Target: cyanophage baseplate Pam3 plug gp18 domain-containing protein, possibly a single domain of it: MQEISLSPSLSQKVYVSLGGQNCAIKLHQRSTGFYIDLYVDDAAIMQGVLCLNCIYLVRYKYLGFKGDLIFVDTKGDADPVYDEIGTRFKLYYASSDEVGR

Starting nanobody, numbered sequentially like the target and not by an antibody scheme: QVQLVETGGGLVQAGGSLRLSCAASGNLEYAILIGWFRQAPGKQRELVAAIILKTYTEYADSVKGRFTISRDNTKGSVYLQMNSLKPEDTAVYYCAARVEEGPRRGKRYWGRGTQVTVSS

Here is the predicted structure of the unmutated complex.
């Protein structure tokens, strides 16, 4: 399990190793919500996924990602918004054992 | 379905201690978040302490070093040890759990709350 370090920003791209996978994560705020793209070894796993509090982001094994990602509000019970990413809304990597599927 | 029941609230002098307990019915083994929120009169409900993904603990800045969250995996109970209590800690304390129950279907479970009152 791993917390992914992020900054409060309207958009950002971070590179991180998750469960032995070389990942790129792109985050961006739209008027309709806060969104994530995920790449492993430069191949898109998912794009344009809405981030919601305590809702797993990848979800499906057939996408080929080992484990899953989840945003958690560490101060309240709200969905992620750009200006508190990393400080309040934290992104976690959960292994398959921690997800339980 | 999950039900959460808090116990251990009460009246205590500043500097004192209380231990809150949360009994859960149902399966919370894969809860994303389990922990404690509080709400003082006229304020929004805020996170106090939580266990995230079984291993991370998060605390509100105002309680760090004074409060400790713990979980008894065999009983499925969650505890909040509150030391060095201050009048500002006066609030209703809620046990809470966040569970994913289906594709993109989050469930939010709340207890009924227990009153903690800290007199000066």
């Amino acid at each position: 399990m791993q917390e992914i370090s992020l900054s409060p920003s309207l958009s950002q791209k971070v590179y991180v190793s998750l469960g032995g996978q070389n990942c790129a994560i792109k985050l961006h705020q739209r008027s309709t919500g806060f969104y994530i793209d995920l790449y492993v070894d430069d191949a898109a796993i998912m794009q344009g996924v809405l981030c919601l509090n305590c809702i797993y982001l990848v979800r499906y094994k057939y996408l080929g990602f080992k484990g899953d990602l989840i945003f958690v509000d560490t101060k309240g019970d709200a969905d992620p918004v750009y200006d508190e990413i990393g400080t309040r809304f934290k992104l976690y990597y959960a292994s398959s054992d921690e997800v339980g599927r | 379905q999950v039900q959460l029941v808090e116990t251990g609230g009460g009246l205590v002098q500043a500097g004192g201690s209380l231990r809150l307990s949360c009994a859960a019915s149902g399966n919370l083994e894969y809860a994303i978040l389990i922990g404690w929120f509080r709400q003082a009169p006229g304020k929004q409900r805020e996170l106090v302490a939580a266990i995230i993904l079984k291993t991370y603990t998060e605390y509100a800045d105002s309680v760090k070093g004074r409060f400790t969250i713990s979980r008894d995996n065999t009983k499925g109970s969650v505890y909040l040890q509150m030391n060095s209590l201050k009048p500002e800690d006066t609030a209703v304390y809620y046990c809470a759990a966040r569970v994913e129950e289906g594709p993109r279907r989050g469930k939010r479970y709340w207890g009924r709350g227990t009153q903690v009152t800290v007199s000066s």

All structures and binding effects here are computed predictions, not measurements.

When Tyr30His goes into the binder, predicted affinity for the target holds. In CDR1, the tyrosine rests against the target's Val99 and Gly100, whereas the smaller histidine only grazes these and Glu98. That packing seems to contribute little, and the starting design remains the incumbent.

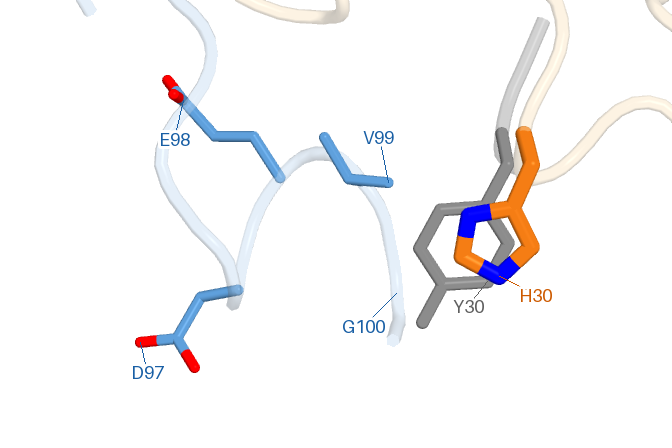
Tyr30His beside target Glu98, Val99 and Gly100, with the old side chain gray, the new one orange and target residues blue. Dashes in these pictures mark polar contacts in a single prediction; a bond that most other predictions lack is treated as absent in the text.

Ile52Asp/Thr55Val, in CDR2, makes the binder a far worse predicted partner for the target. The incumbent's Ile52 lies against target Val72 and Tyr92, while its Thr55 just brushes target Met1. The mutant has no reliable pose from which to read contacts. A carboxylate on that hydrophobic patch is a plausible cause, though the pair does not separate the two substitutions.

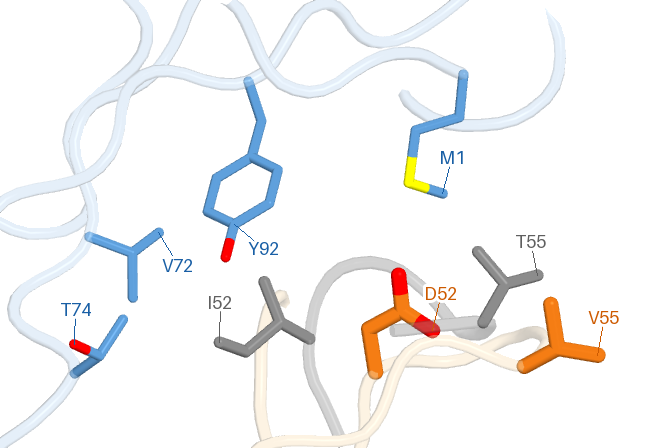
Ile52Asp/Thr55Val laid onto the incumbent's pose, near target Met1, Val72 and Tyr92.

Following Ile32Phe, the target is expected to be bound far more weakly than by the incumbent. Ile32 of CDR1 nestles among target Cys54, Tyr56 and Ile70, and with phenylalanine the complex cannot be placed with confidence. Both side chains are hydrophobic, so the likely problem is fitting a broad, rigid ring into this space.

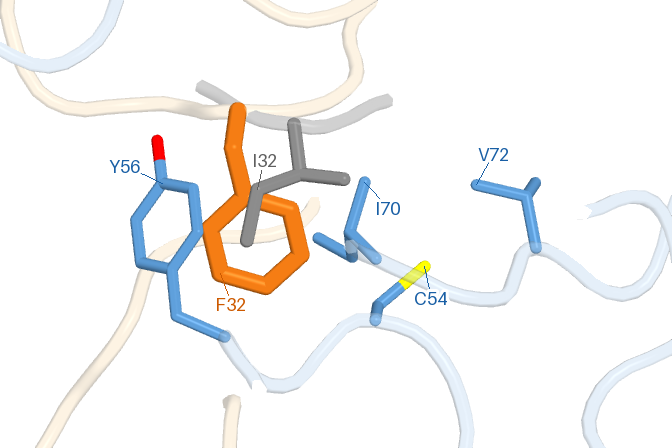
Ile32Phe among target Cys54, Tyr56, Ile70 and Val72.

With Ile52Thr alone, predicted affinity falls steeply. Again no dependable pose emerges. Threonine keeps isoleucine's branching but is shorter and brings a hydroxyl toward target Val72 and Tyr92. Together with the aspartate mutant, this suggests that binder position 52 needs nonpolar bulk.

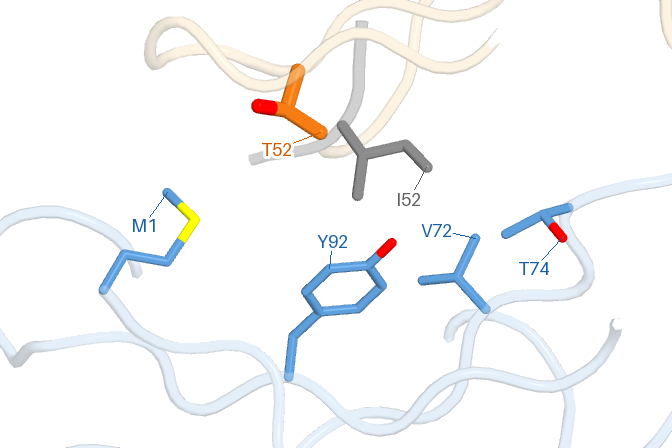
Ile52Thr laid onto the incumbent's pose, near target Met1, Val72 and Tyr92.

Leu33Glu makes the nanobody bind worse in the model. This CDR1 leucine lightly touches target Cys54, Val72 and Asp73; glutamate finds no stable partner, and the pose shifts. Binder Thr55 gains a hydrogen bond to target Glu98, and binder Arg98 bonds to the backbone of target Asp73 and Gly76. However, binder Ile32, Phe37 and Leu47 lose their packing on target Tyr56, Gly76 and Thr74, respectively. A charge beside a partly nonpolar, partly acidic surface may be what unseats the binder.

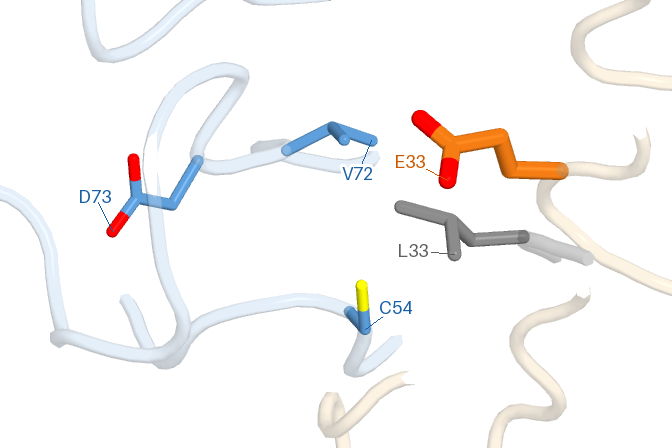
Leu33Glu near target Cys54, Val72 and Asp73.

After Lys54Arg, the target is predicted to be bound about as well as by the incumbent. The CDR2 lysine skims target Asp97, and arginine skims both Asp97 and Glu98, keeping the positive charge without engaging either firmly. Binder Tyr30 also slips off target Val99, at no evident cost.

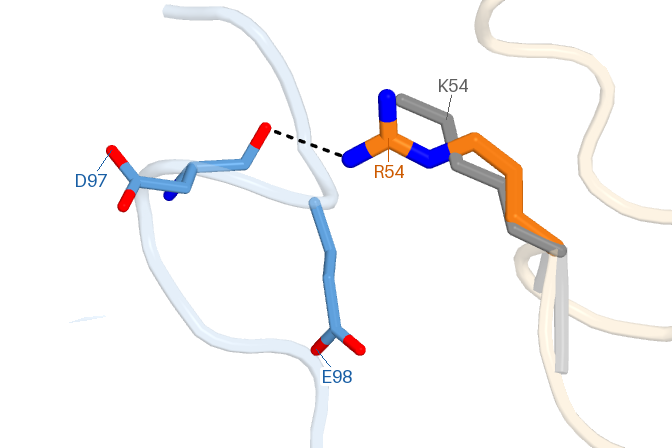
Lys54Arg near target Asp97 and Glu98.

Putting Tyr30Phe into the binder leaves computed affinity where it was. Phenylalanine covers target Val99 and Gly100 just as tyrosine does, so the hydroxyl appears dispensable. None of the substitutions so far is kept.

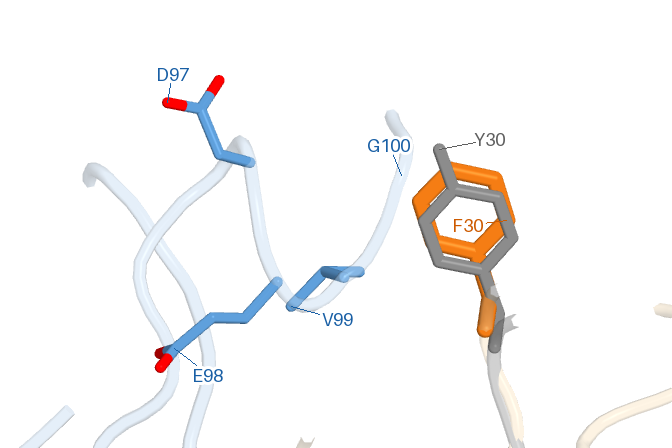
Tyr30Phe beside target Glu98, Val99 and Gly100.

Arg98Met/Glu100Gln, in CDR3, improves the binder's predicted hold on the target. Binder Arg98 packs against target Cys54 and forms a salt bridge with Asp77; methionine packs against both. Binder Glu100 forms salt bridges with target Arg59 and Arg101. Glutamine gives these up, keeps the packing and backbone hydrogen bond with target Tyr56, and adds packing on target Ile55. Nearby, the backbone of binder Pro103 now hydrogen-bonds to target Arg59, and binder Arg108 to the backbone of target Asn53.

Neutral side chains may sit more comfortably on this largely nonpolar stretch, since charges are costly to strip of water. Neither substitution can be credited alone. The double mutant becomes the incumbent.

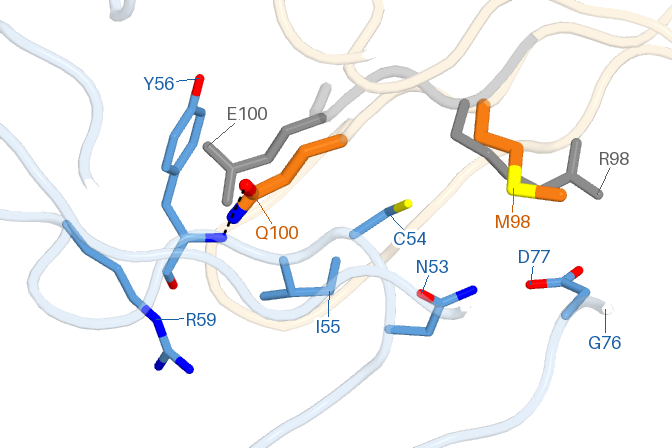
Arg98Met/Glu100Gln with target Cys54, Ile55, Tyr56, Arg59 and Asp77.

Following Lys54Arg on this new background, modelled binding matches the incumbent's. Lysine has no persistent contact here, whereas arginine leans on target Glu98 and hydrogen-bonds to the backbone of Asp97 and Glu98. Binder Leu53 also gains packing on target Tyr56 and Ile70. The added contacts bring no clear benefit, and lysine stays.

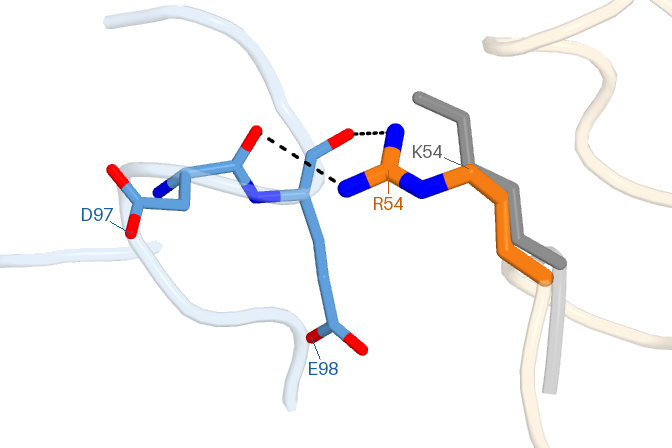
Lys54Arg next to target Asp97 and Glu98.

When Leu33Lys/Thr55Trp is introduced, predicted affinity drops sharply. Both original residues touch the target only lightly. Lysine packs on target Cys54 and hydrogen-bonds to the backbone of Asp73 and Gly76, while tryptophan lies on target Met1. Meanwhile, binder Tyr30 leaves target Val99 and Gly100, and framework Leu47 loses its backbone-to-backbone hydrogen bond with target Lys75. The new side chains may be accommodated at the expense of the overall fit, but the responsibility cannot be divided between them.

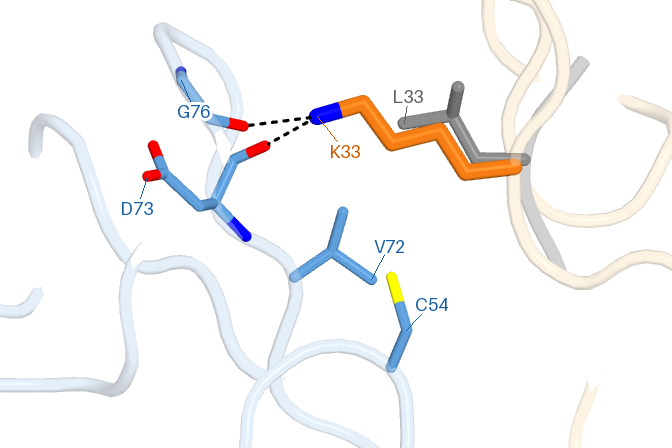
Leu33Lys near target Cys54, Val72, Asp73 and Gly76.

Leu53Val makes the binder engage the target better, by prediction. The CDR2 leucine packs on target Met1, and valine on both Met1 and Glu98. Binder Leu33 settles onto target Cys54, and binder Ile52 trades target Tyr92 for Met1. Binder Glu58 also no longer sits close to the like-charged target Glu3. The shorter side chain probably lets the loop seat more favorably, and this mutant takes over as the incumbent.

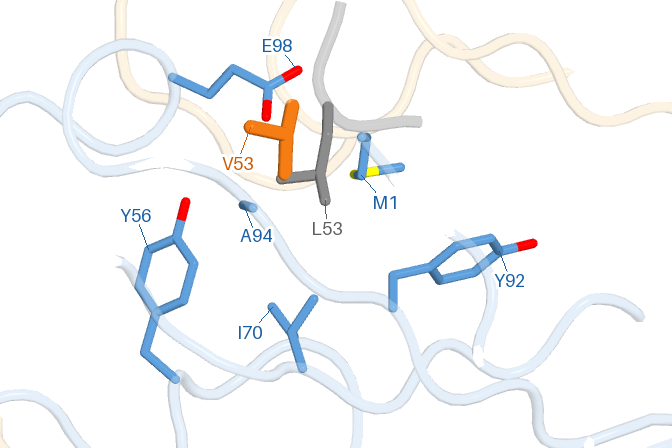
Leu53Val among target Met1, Tyr56, Ile70, Tyr92 and Glu98.

With Gly102Thr/Arg105Asn in CDR3, the target should be bound much as the incumbent binds it, according to the model. Threonine loses glycine's faint contact with target Arg59, and asparagine grazes target Ile55 as arginine does. Both positions look peripheral, and the pair is not kept.

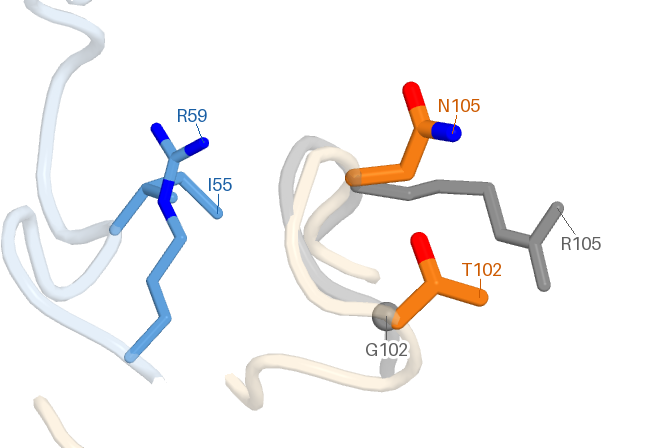
Gly102Thr/Arg105Asn near target Ile55 and Arg59.

When the binder carries Glu101Gln, expected affinity is unchanged. Neither side chain at this CDR3 position keeps in contact with the target, so the charge seems to matter little. The incumbent stands.

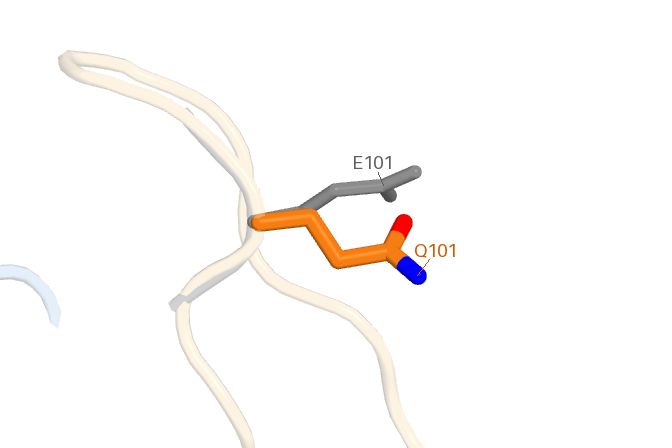
Glu101Gln, with no target residue close enough to be drawn.

Ile52Val/Lys54Asn weakens predicted binding. Valine still meets target Met1 and Val72, though with less hydrophobic bulk. In this incumbent, Lys54 packs on target Glu98 and hydrogen-bonds to the backbone of Asp97, while asparagine holds on to neither. Thinner packing, the loss of a positive charge near acidic residues, or both could be responsible. The mutant is set aside.

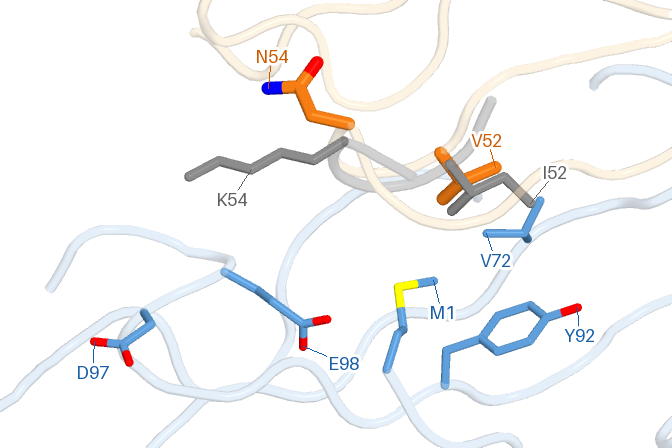
Ile52Val/Lys54Asn with target Met1, Val72, Tyr92, Asp97 and Glu98.

Following Lys54Arg, now beside binder Val53, the target is bound about equally well in the prediction. Arginine gives up lysine's hydrogen bond and packing, merely brushing target Asp97, Glu98 and Gly100. These particular contacts therefore seem expendable, at least while the charge is retained. Lysine stays.

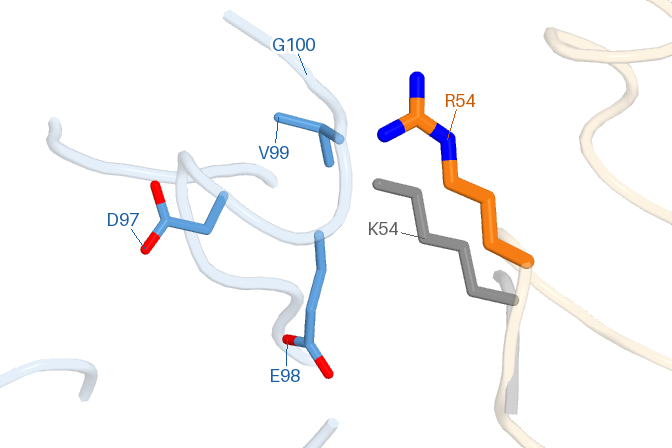
Lys54Arg near target Asp97, Glu98, Val99 and Gly100.

With Glu58Ile in the binder, predicted affinity rises. This CDR2 glutamate packs on target Thr74 and forms a salt bridge with Lys90. Isoleucine keeps the packing without the bridge, and binder Ile32 gains contact with target Ile55. A branched hydrocarbon may suit the threonine's methyl group and the neighboring nonpolar surface better than a carboxylate does. This mutant is the new incumbent.

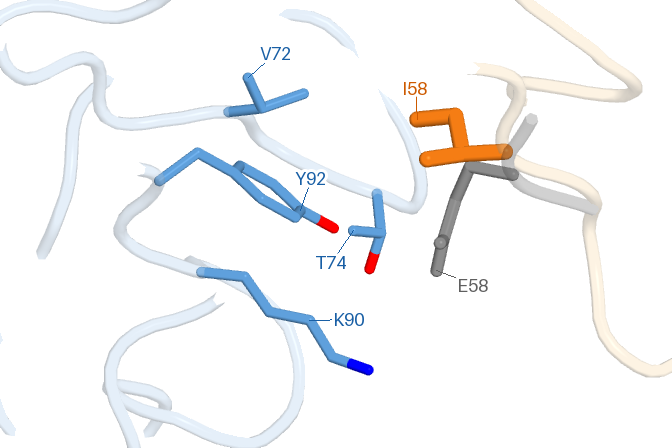
Glu58Ile with target Val72, Thr74, Lys90 and Tyr92.

Gly102Trp/Arg104His makes no clear difference to modelled binding. The backbone of binder Gly102 hydrogen-bonds to target Arg59, whereas tryptophan makes no lasting contact. Binder Arg104 only skims target Leu52, but histidine hydrogen-bonds to target Arg59 and Tyr60 and packs on the latter. The loss and gain may offset each other, or this part of CDR3 may simply count for little. The pair is not carried forward.

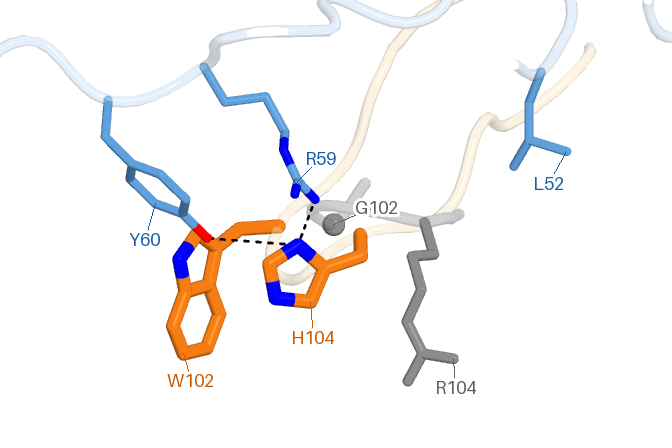
Gly102Trp/Arg104His near target Leu52, Arg59 and Tyr60.

After Tyr56Phe, the target is expected to be held as well as by the incumbent. Either ring at this CDR2 position lies against target Met1 and Tyr92, suggesting that the hydroxyl adds little. Tyrosine is retained.

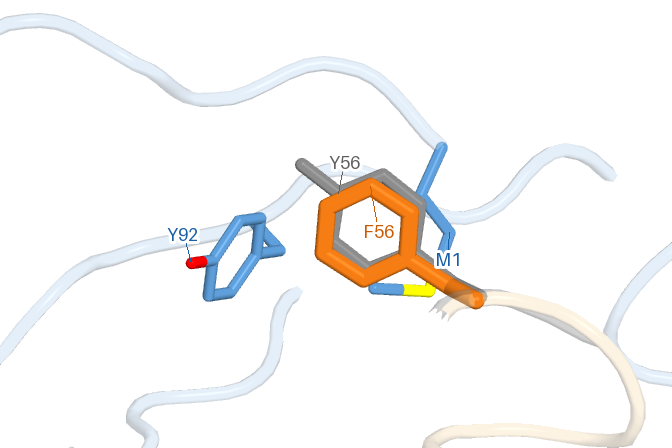
Tyr56Phe against target Met1 and Tyr92.

When Glu101Gln is put into the current incumbent, computed affinity holds. Glutamate just reaches target Arg59, and glutamine has no steady contact. So slight an encounter between opposite charges apparently adds little, and glutamate stays.

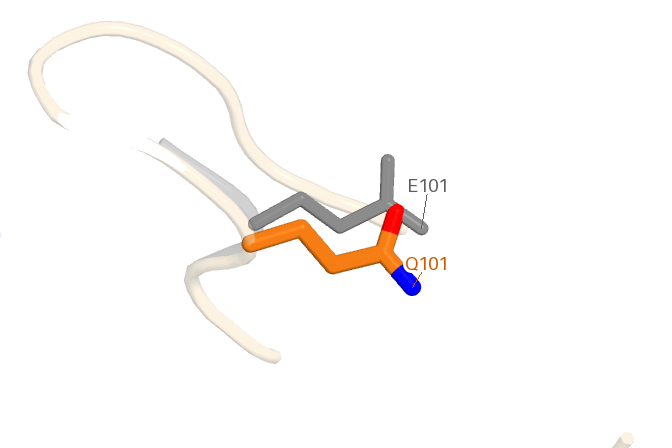
Glu101Gln in the current incumbent, with no target residue near enough to be shown.

The best design overall carries Leu53Val/Glu58Ile/Arg98Met/Glu100Gln. It is predicted to bind far better than the starting nanobody, with a confidently modelled interface.

Final sequence: QVQLVETGGGLVQAGGSLRLSCAASGNLEYAILIGWFRQAPGKQRELVAAIIVKTYTIYADSVKGRFTISRDNTKGSVYLQMNSLKPEDTAVYYCAAMVQEGPRRGKRYWGRGTQVTVSS

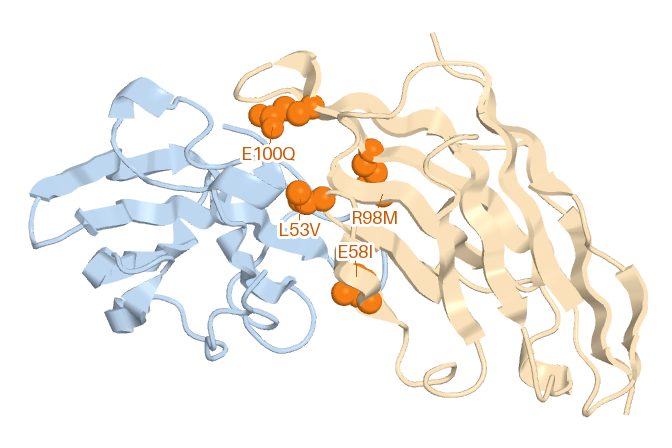
The whole final complex, with the target pale blue, the binder pale orange and the side chains that differ from the start as orange spheres.

The predictions favor a binder that covers this target's nonpolar surface with closely fitted side chains. Binder Ile32 suits target Cys54, Ile55, Tyr56 and Ile70, with Leu33 alongside on Cys54. In CDR2, they favor Ile52 against target Met1 and Val72, the compact Val53 against target Met1, Glu98 and Val99, and Ile58 on target Thr74. Either tyrosine or phenylalanine serves at binder position 56, over target Met1 and Tyr92.

In CDR3, the neutral pair Met98 and Gln100 is preferred, lying along target Cys54, Ile55, Tyr56 and Asp77, with glutamine bonding to the Tyr56 backbone. Binder Arg108 keeps a salt bridge to target Asp77, and framework Phe37 and Leu47 hold the target loop from Thr74 to Gly76, although these residues were never varied. Binder positions 30, 101, 102, 104 and 105 tolerate the substitutions tried, and position 54 accepts lysine or arginine.

The predictions argue against a bulky ring at binder position 32, a polar residue at 52 and, judging chiefly from glutamate, a charge at 33. They also give no reason to preserve every salt bridge or to add hydrogen bonds at the expense of the surrounding fit.